A binder for this site on the MSMEG_0570 family protein from Actinomycetes has several kinds of chemistry to deal with at once. An isoleucine and two aromatic rings lie beside a cluster of arginines, with a glycine-rich loop, the start of a helix and the chain's N-terminus nearby. Covering the oily groups means approaching polar ones that are otherwise satisfied by water.

The target sequence is: MPEIVFRVRWPDASVQQCYSPSTVVEEFFVPGDSYPVAEFVDRSRTALNQASERVRRIYGFGCAQAAAQLADIEARAKSFEDGRVVVEGFER

The starting design is an 87-residue minibinder: HHYSAADLAAIRFIERLYEEVKAQGIEGLTEEFVERHVEEFEKHLRTSPYFRALYEKFKRNAEEEGEELSPAEMLRALVLNYEEFFQ

Computed backbone of the complex, before any changes:
Amino acid sequence: MPEIVFRVRWPDASVQQCYSPSTVVEEFFVPGDSYPVAEFVDRSRTALNQASERVRRIYGFGCAQAAAQLADIEARAKSFEDGRVVVEGFER
Amino acid sequence: HHYSAADLAAIRFIERLYEEVKAQGIEGLTEEFVERHVEEFEKHLRTSPYFRALYEKFKRNAEEEGEELSPAEMLRALVLNYEEFFQ
Repeated sequence: MPEIVFRVRWPDASVQQCYSPSTVVEEFFVPGDSYPVAEFVDRSRTALNQASERVRRIYGFGCAQAAAQLADIEARAKSFEDGRVVVEGFER
Repeated sequence: HHYSAADLAAIRFIERLYEEVKAQGIEGLTEEFVERHVEEFEKHLRTSPYFRALYEKFKRNAEEEGEELSPAEMLRALVLNYEEFFQ
């Protein structure tokens, strides 16, 4: 299962490297586009849950790193009532 | 589970890589790192009945998901998830 990182820029211009255990996350974001913070979180949750389920179907267990990444995204998002997250691109 | 000597050698190989990557964090598990070790891993896939069976099982599961699993991808998964596989 090819792993991938999606690099994002939060409304305060900080950058986060977000881990995914599956390239399925590429189906949820357009490189260079921005999303309202809440929508970014929703897309990230759906993408990382699907990525973790593919890991489970192949190897027999879910991906703890995907769950940790989602929790980190959710926690970071609490700092922003509005604004947009830019998905800058993907790194392999 | 009864491990042959070849199985134990393969498990120790993965454990060594896991400990090396753990010291560097997930960023240490680069494509270069995997490529440097995949040839030795393929040797273990040929000699360890346990690892061979595991590879065939994971290959079948990946095919059901529409994916082709390579030895390099399996090596990366085993190293990244060492504790889940071998606890």

All structures and binding effects described here are computed predictions, and none comes from a laboratory measurement.

At the outset, binder helix 3 rests on target I58 through F58, N61, A62 and E65, while helix 4 covers target Y59 and F61. Binder E65, E67 and R76 form salt bridges with target R57, R54 and E3, respectively. Each variant is built on, and compared with, the best design so far. Residues belong to the binder unless marked as the target's.

## Variant 1: I26L/N61V

With I26L/N61V, predicted binding is weaker, and the starting design stays. Loop residue I26 originally touches target Y19, while N61 lies against target I58 and hydrogen bonds to its backbone. Valine's side chain cannot make that bond, which may explain the loss, although the variant has no reliable pose and either swap could be responsible.

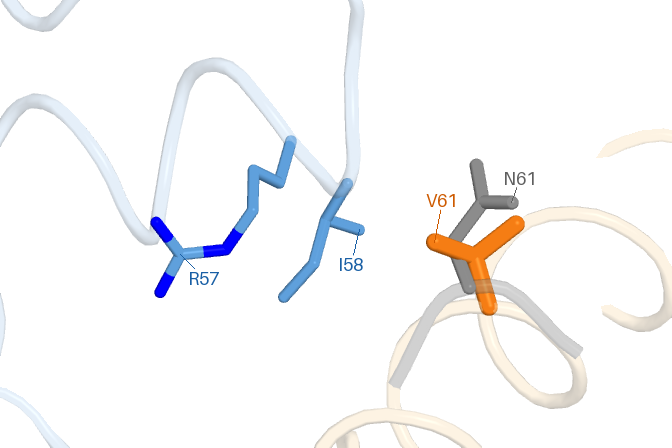
N61V is shown near target R57 and I58, with the old side chain gray, the new one orange and target residues blue. Each close-up shows one of several predicted models, with close polar atoms joined by dashes; the text goes by what most predictions agree on, which may be fewer bonds.

## Variant 2: A62E/E67Q/E73W

A62E/E67Q/E73W makes predicted binding much weaker and is dropped. Its placement is uncertain, so only the old contacts offer clues. A62E puts a charge where a methyl group meets target I58, and E67Q neutralizes the loop's partner for target R54. E73W adds a bulky ring where helix 4 only grazes target M1, P2 and Y59.

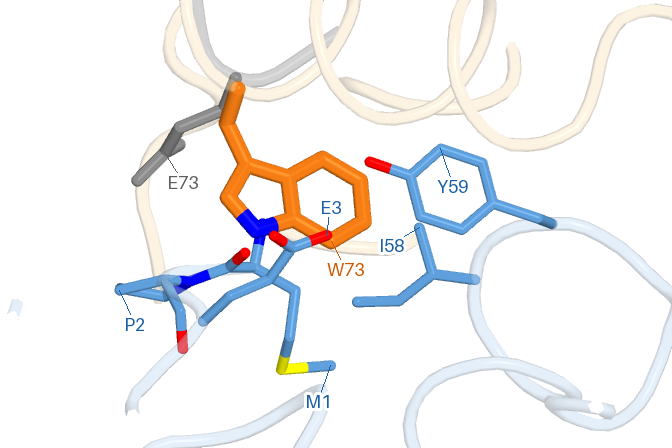
E73W is laid onto the earlier design's pose beside target M1, P2, E3, I58 and Y59.

## Variant 3: F58Y/L80V/E84Q

Predicted binding is about the same with F58Y/L80V/E84Q, so the swaps are not kept. Tyrosine preserves the ring's contacts with target I58 and Y59, and valine, like leucine, touches target Q65. On helix 4, Q84 stays against target F61 and adds hydrogen bonds to the backbone of target G62 and A64. Extra bonds need not bring a net gain, since they generally replace bonds to water.

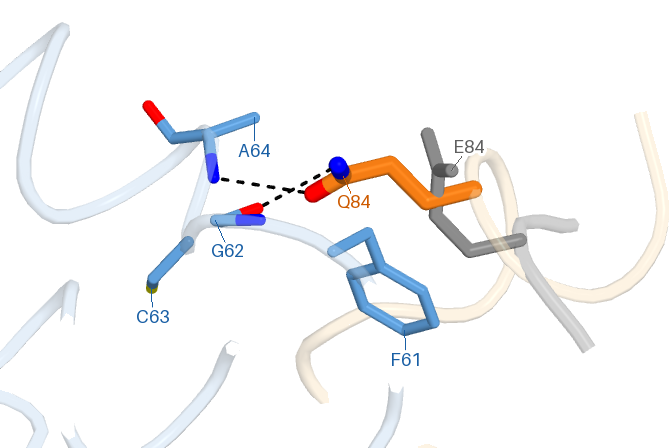
E84Q appears with target F61, G62, C63 and A64.

## Variant 4: F58P/A62L/E65D

F58P/A62L/E65D gives much weaker predicted binding and is discarded. All three positions lie where helix 3 meets target I58. Proline removes an aromatic ring and tends to break helices, leucine may crowd the space that alanine fills, and aspartate may fall short of target R57. Without a dependable pose, these remain possibilities.

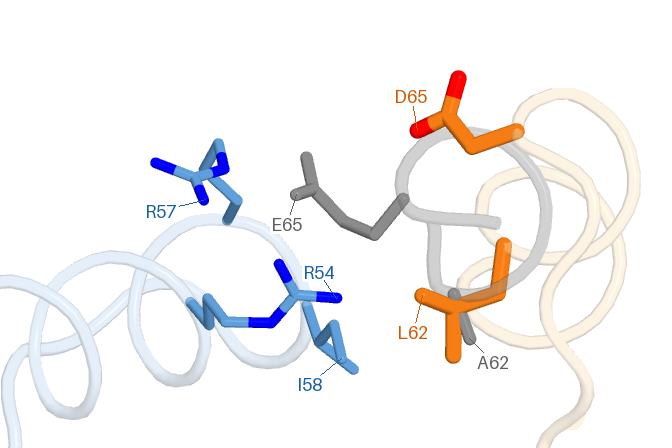
E65D and A62L are laid onto the earlier design's pose near target R54, R57 and I58.

## Variant 5: E67D/E73D

Predicted binding is stronger with E67D/E73D, and both swaps carry forward. Each shortens an acidic side chain while keeping its charge. D67 retains the salt bridge to target R54 but leaves target M1, whose backbone now hydrogen bonds to D73. Loop residue L69 also settles against target Y59. The shorter pair may let this region fit more closely, though neither swap can be credited alone.

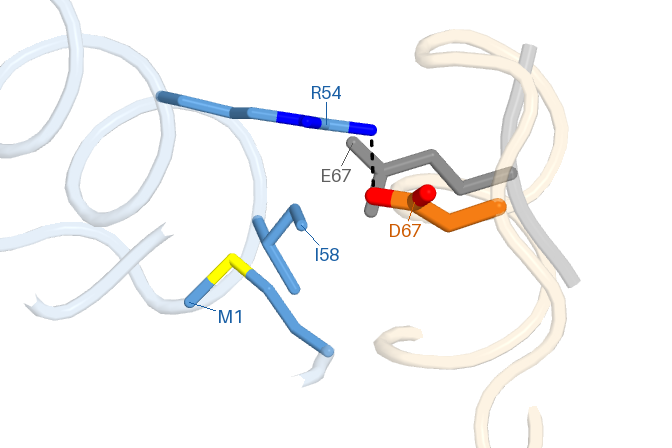
E67D is shown with target M1, R54 and I58.

## Variant 6: E31R/F58Y

E31R/F58Y leaves predicted binding essentially unchanged and is not adopted. Position 31, on helix 2, makes no lasting target contact with either charge. Y58 still meets target Y59 but loses target I58, and F85 slips off target Y59, apparently at little net cost.

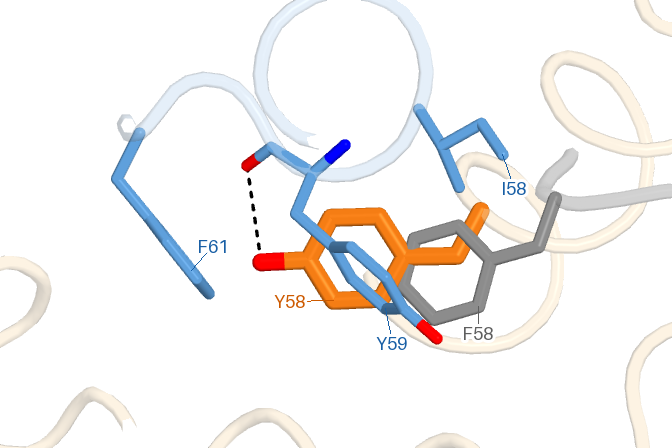
F58Y appears beside target I58, Y59 and F61.

## Variant 7: N61L/N81L

With N61L/N81L, predicted binding is much weaker, so both asparagines stay. Leucine cannot reproduce the hydrogen bond from N61 to the backbone of target I58, and may fit poorly where N81, on helix 4, meets target F61. No trustworthy pose is available to distinguish these explanations.

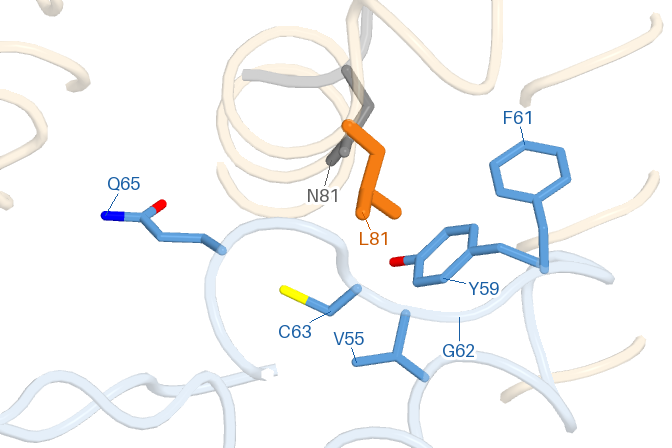
N81L is shown among target V55, Y59, F61, G62, C63 and Q65.

## Variant 8: M74I/L80M

M74I/L80M makes little difference to predicted binding and is set aside. On helix 4, position 74 only brushes target Y59 with either side chain, and M80 takes over leucine's contact with target Q65. Although I26 loses target Y19, these exchanges between nonpolar residues leave the interface chemistry much as it was.

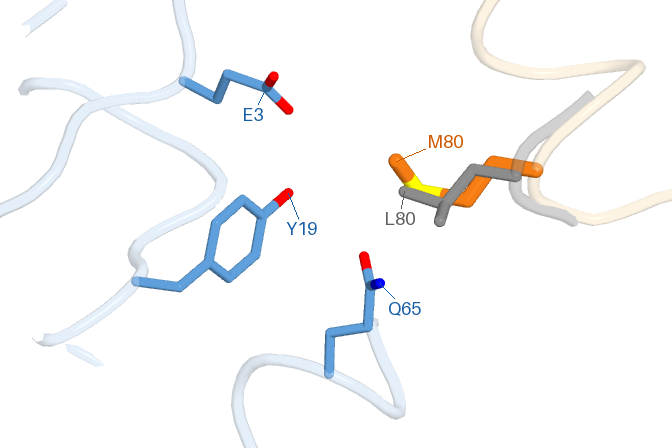
L80M appears with target E3, Y19 and Q65.

## Variant 9: L80D/N81G

L80D/N81G yields stronger predicted binding and becomes the best design so far. Where leucine simply touches target Q65, D80 nestles against target C63, A64 and Q65 and hydrogen bonds to the backbone of the latter two. These begin a helix, where exposed backbone NH groups are natural partners for a carboxylate.

G81 gives up most of the contact with target F61 but may make room for this approach, so the swaps could work together. Elsewhere, L29 reaches target Q65 and D67 engages target M1, while I26 leaves target Y19 and F85 leaves target Y59.

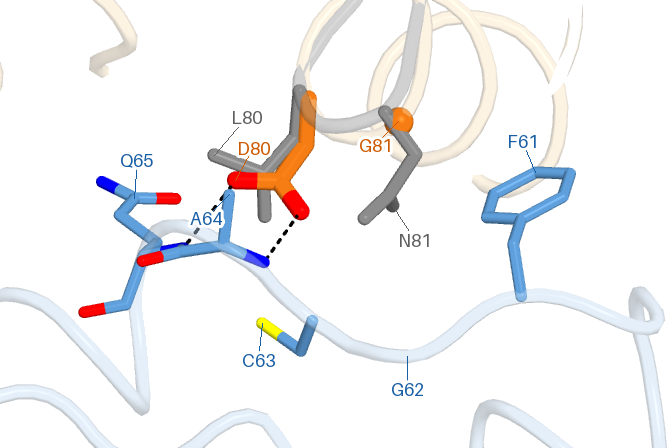
L80D and N81G are shown with target F61 through Q65, with the old binder laid onto the new pose.

## Variant 10: F58M/D80Y

Predicted binding is much weaker after F58M/D80Y, and neither swap is kept. M58 still touches target Y59. Y80 retains a hydrogen bond to the backbone of target Q65 but loses the one to target A64, suggesting that a large neutral ring caps the helix poorly. L29, D67 and D73 also lose interactions, and removing the ring at 58 may contribute.

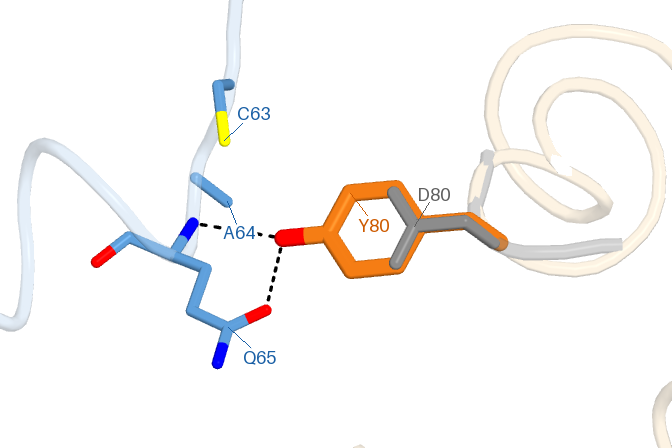
D80Y is shown near target C63, A64 and Q65, with the old binder laid onto the new pose.

## Variant 11: M74L/E84R

M74L/E84R has weaker predicted binding and is dropped. Position 74 remains at the fringe of target Y59. In the best design so far, E84 pairs with target R56 and hydrogen bonds to the backbone of target G62. Arginine loses both interactions while staying against target F61, and its positive charge may be repelled by target R56.

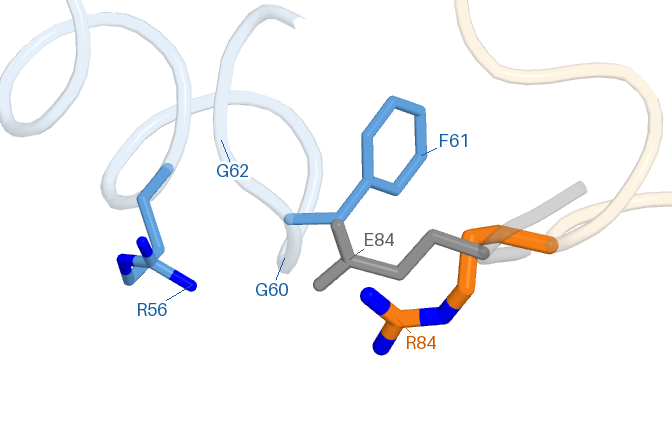
E84R appears beside target R56, G60, F61 and G62.

## Variant 12: D80R/F85R

For D80R/F85R, predicted binding is weaker, so the design stays as it is. R80 abandons the start of the target helix for a salt bridge with target E3 and contact with target Y19. R85 trades phenylalanine's packing against target F61 for a hydrogen bond to the backbone of target Y59. The new polar contacts apparently cannot repay the lost helix cap and aromatic packing.

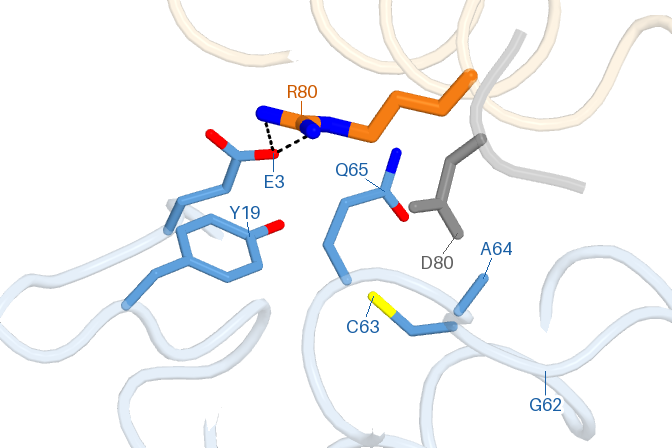
D80R is shown with target E3, Y19 and G62 through Q65.

## Variant 13: G28S/E31R/D67E

G28S/E31R/D67E produces stronger predicted binding, and all three swaps are kept. Loop position 28 makes no stable target contact before or after, but R31 now forms a salt bridge with target E3. E67 keeps the bridge to target R54 and lies against target P2 and R54 instead of M1. I26 gains contact with target Q65, and D73 with target M1.

E31R makes no such bridge in variant 6, so its value may depend on the surrounding sequence. Likewise, the return to E67 shows why a swap should not be judged solely by the success of its group.

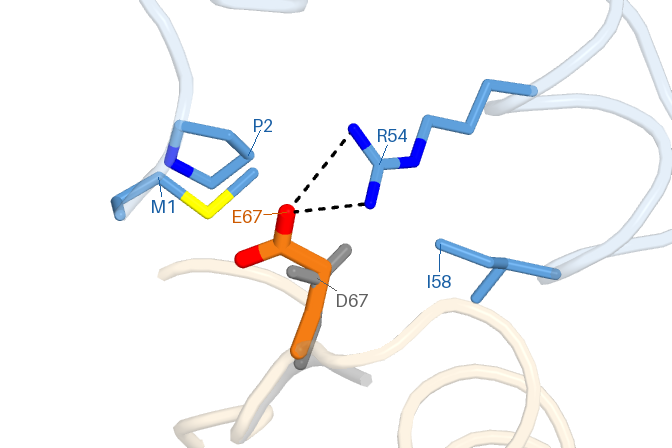
D67E appears with target M1, P2, R54 and I58.

## Variant 14: E65Q/R76K/D80V

Predicted binding becomes much weaker with E65Q/R76K/D80V, which is discarded. E65 bridges target R54 and R57, whereas neutral Q65 merely touches the latter. K76 preserves the salt bridge to target E3 but lacks arginine's hydrogen bond to target Q65, and V80 cannot cap the target helix. L29 and R31 lose their partners too, so the damage is probably shared.

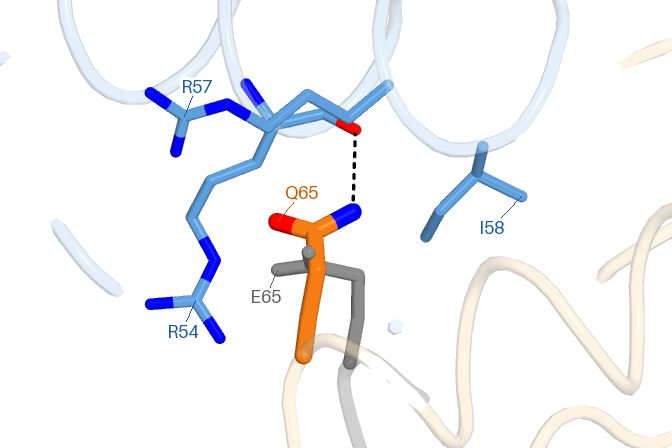
E65Q is shown beside target R54, R57 and I58.

## Variant 15: L29H/R31E/R76V

L29H/R31E/R76V leads to much weaker predicted binding and is not retained. H29 touches target E3 and Y19, and its side chain hydrogen bonds to target Q65 in place of leucine's backbone. Neither E31 nor V76 holds a steady target contact. Losing both salt bridges to target E3 is a plausible main cause, though the swaps are not separated.

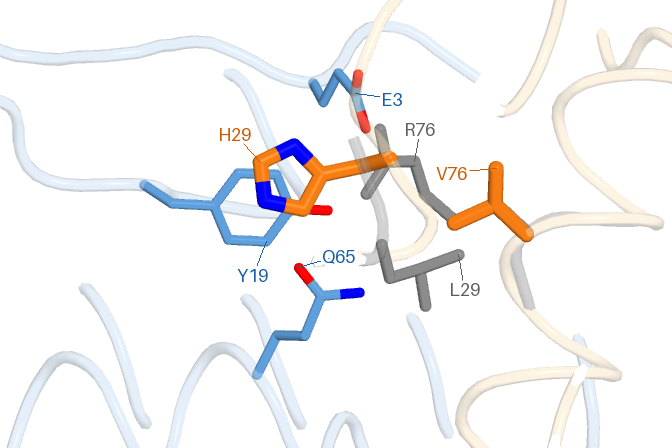
L29H and R76V are shown with target E3, Y19 and Q65, with the old binder laid onto the new pose.

## Variant 16: V38A/F58Y

With V38A/F58Y, predicted binding holds roughly steady, and neither swap carries forward. Position 38, on helix 2, has no persistent target contact in either form. Y58 meets target Y59 as phenylalanine does, suggesting that the added hydroxyl is tolerated but offers little.

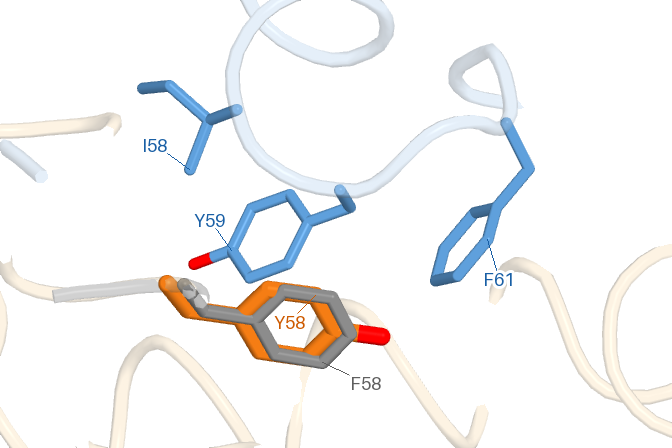
F58Y is shown near target I58, Y59 and F61.

## Variant 17: A6E/E63K

A6E/E63K has no clear effect on predicted binding and is left out. Neither position 6 on helix 1 nor position 63 on helix 3 engages the target before or after, which probably explains why their charges matter little. D73 stops resting on target M1, without evident cost.

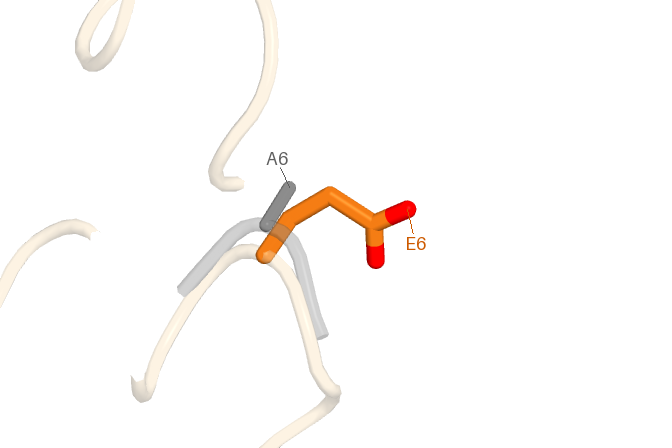
A6E is shown with no target residue close enough to draw.

## Variant 18: F58Y/E84D

Predicted binding is about the same for F58Y/E84D, and the swaps are not adopted. Y58 touches target I58 as well as Y59. The shorter D84 stays against target F61 but loses the salt bridge to target R56. That bridge therefore seems dispensable here, unless the contacts gained offset its loss.

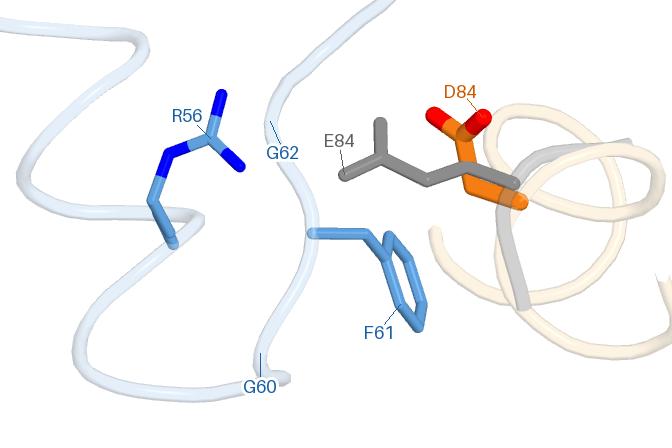
E84D appears with target R56, G60, F61 and G62.

## What the predictions favor

The best design overall is variant 13, which carries G28S/E31R/E73D/L80D/N81G and has much stronger predicted binding than the start.

Its sequence is: HHYSAADLAAIRFIERLYEEVKAQGIESLTREFVERHVEEFEKHLRTSPYFRALYEKFKRNAEEEGEELSPADMLRALVDGYEEFFQ

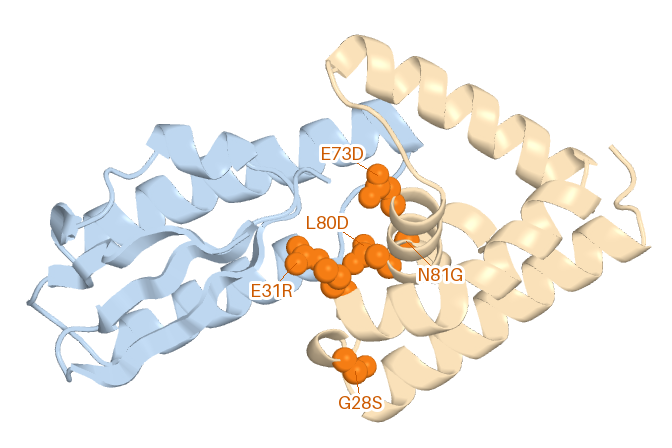
The final complex shows the target in pale blue and the binder in pale orange, with side chains that differ from the start as orange spheres.

The predictions favor a nonpolar center: A62 against target I58, and F58, L69, A77, L78 and F85 over target Y59 and F61. Phenylalanine and tyrosine both serve at 58. Beside this center, N61 bonds to the target backbone, and both variants that make it nonpolar are predicted to bind more weakly.

Around the rim, the favored side chains match their polar partners. Aspartate at 80, accompanied by glycine at 81, caps the helix beginning at target A64. E65 and an acid at 67 face the arginines at target 54 and 57, D73 sits by the target's N-terminus, R31 and R76 pair with target E3, and I26 and L29 meet target Q65. Position 84 accepts either acid, and glutamine in the starting background.

Because the swaps come in groups, warnings about single positions are inferences. Still, the predictions argue against proline in helix 3, bulk or charge at 62, arginine at 84 or 85, replacing D80, and stripping the charged partners from target E3, R54 and R57.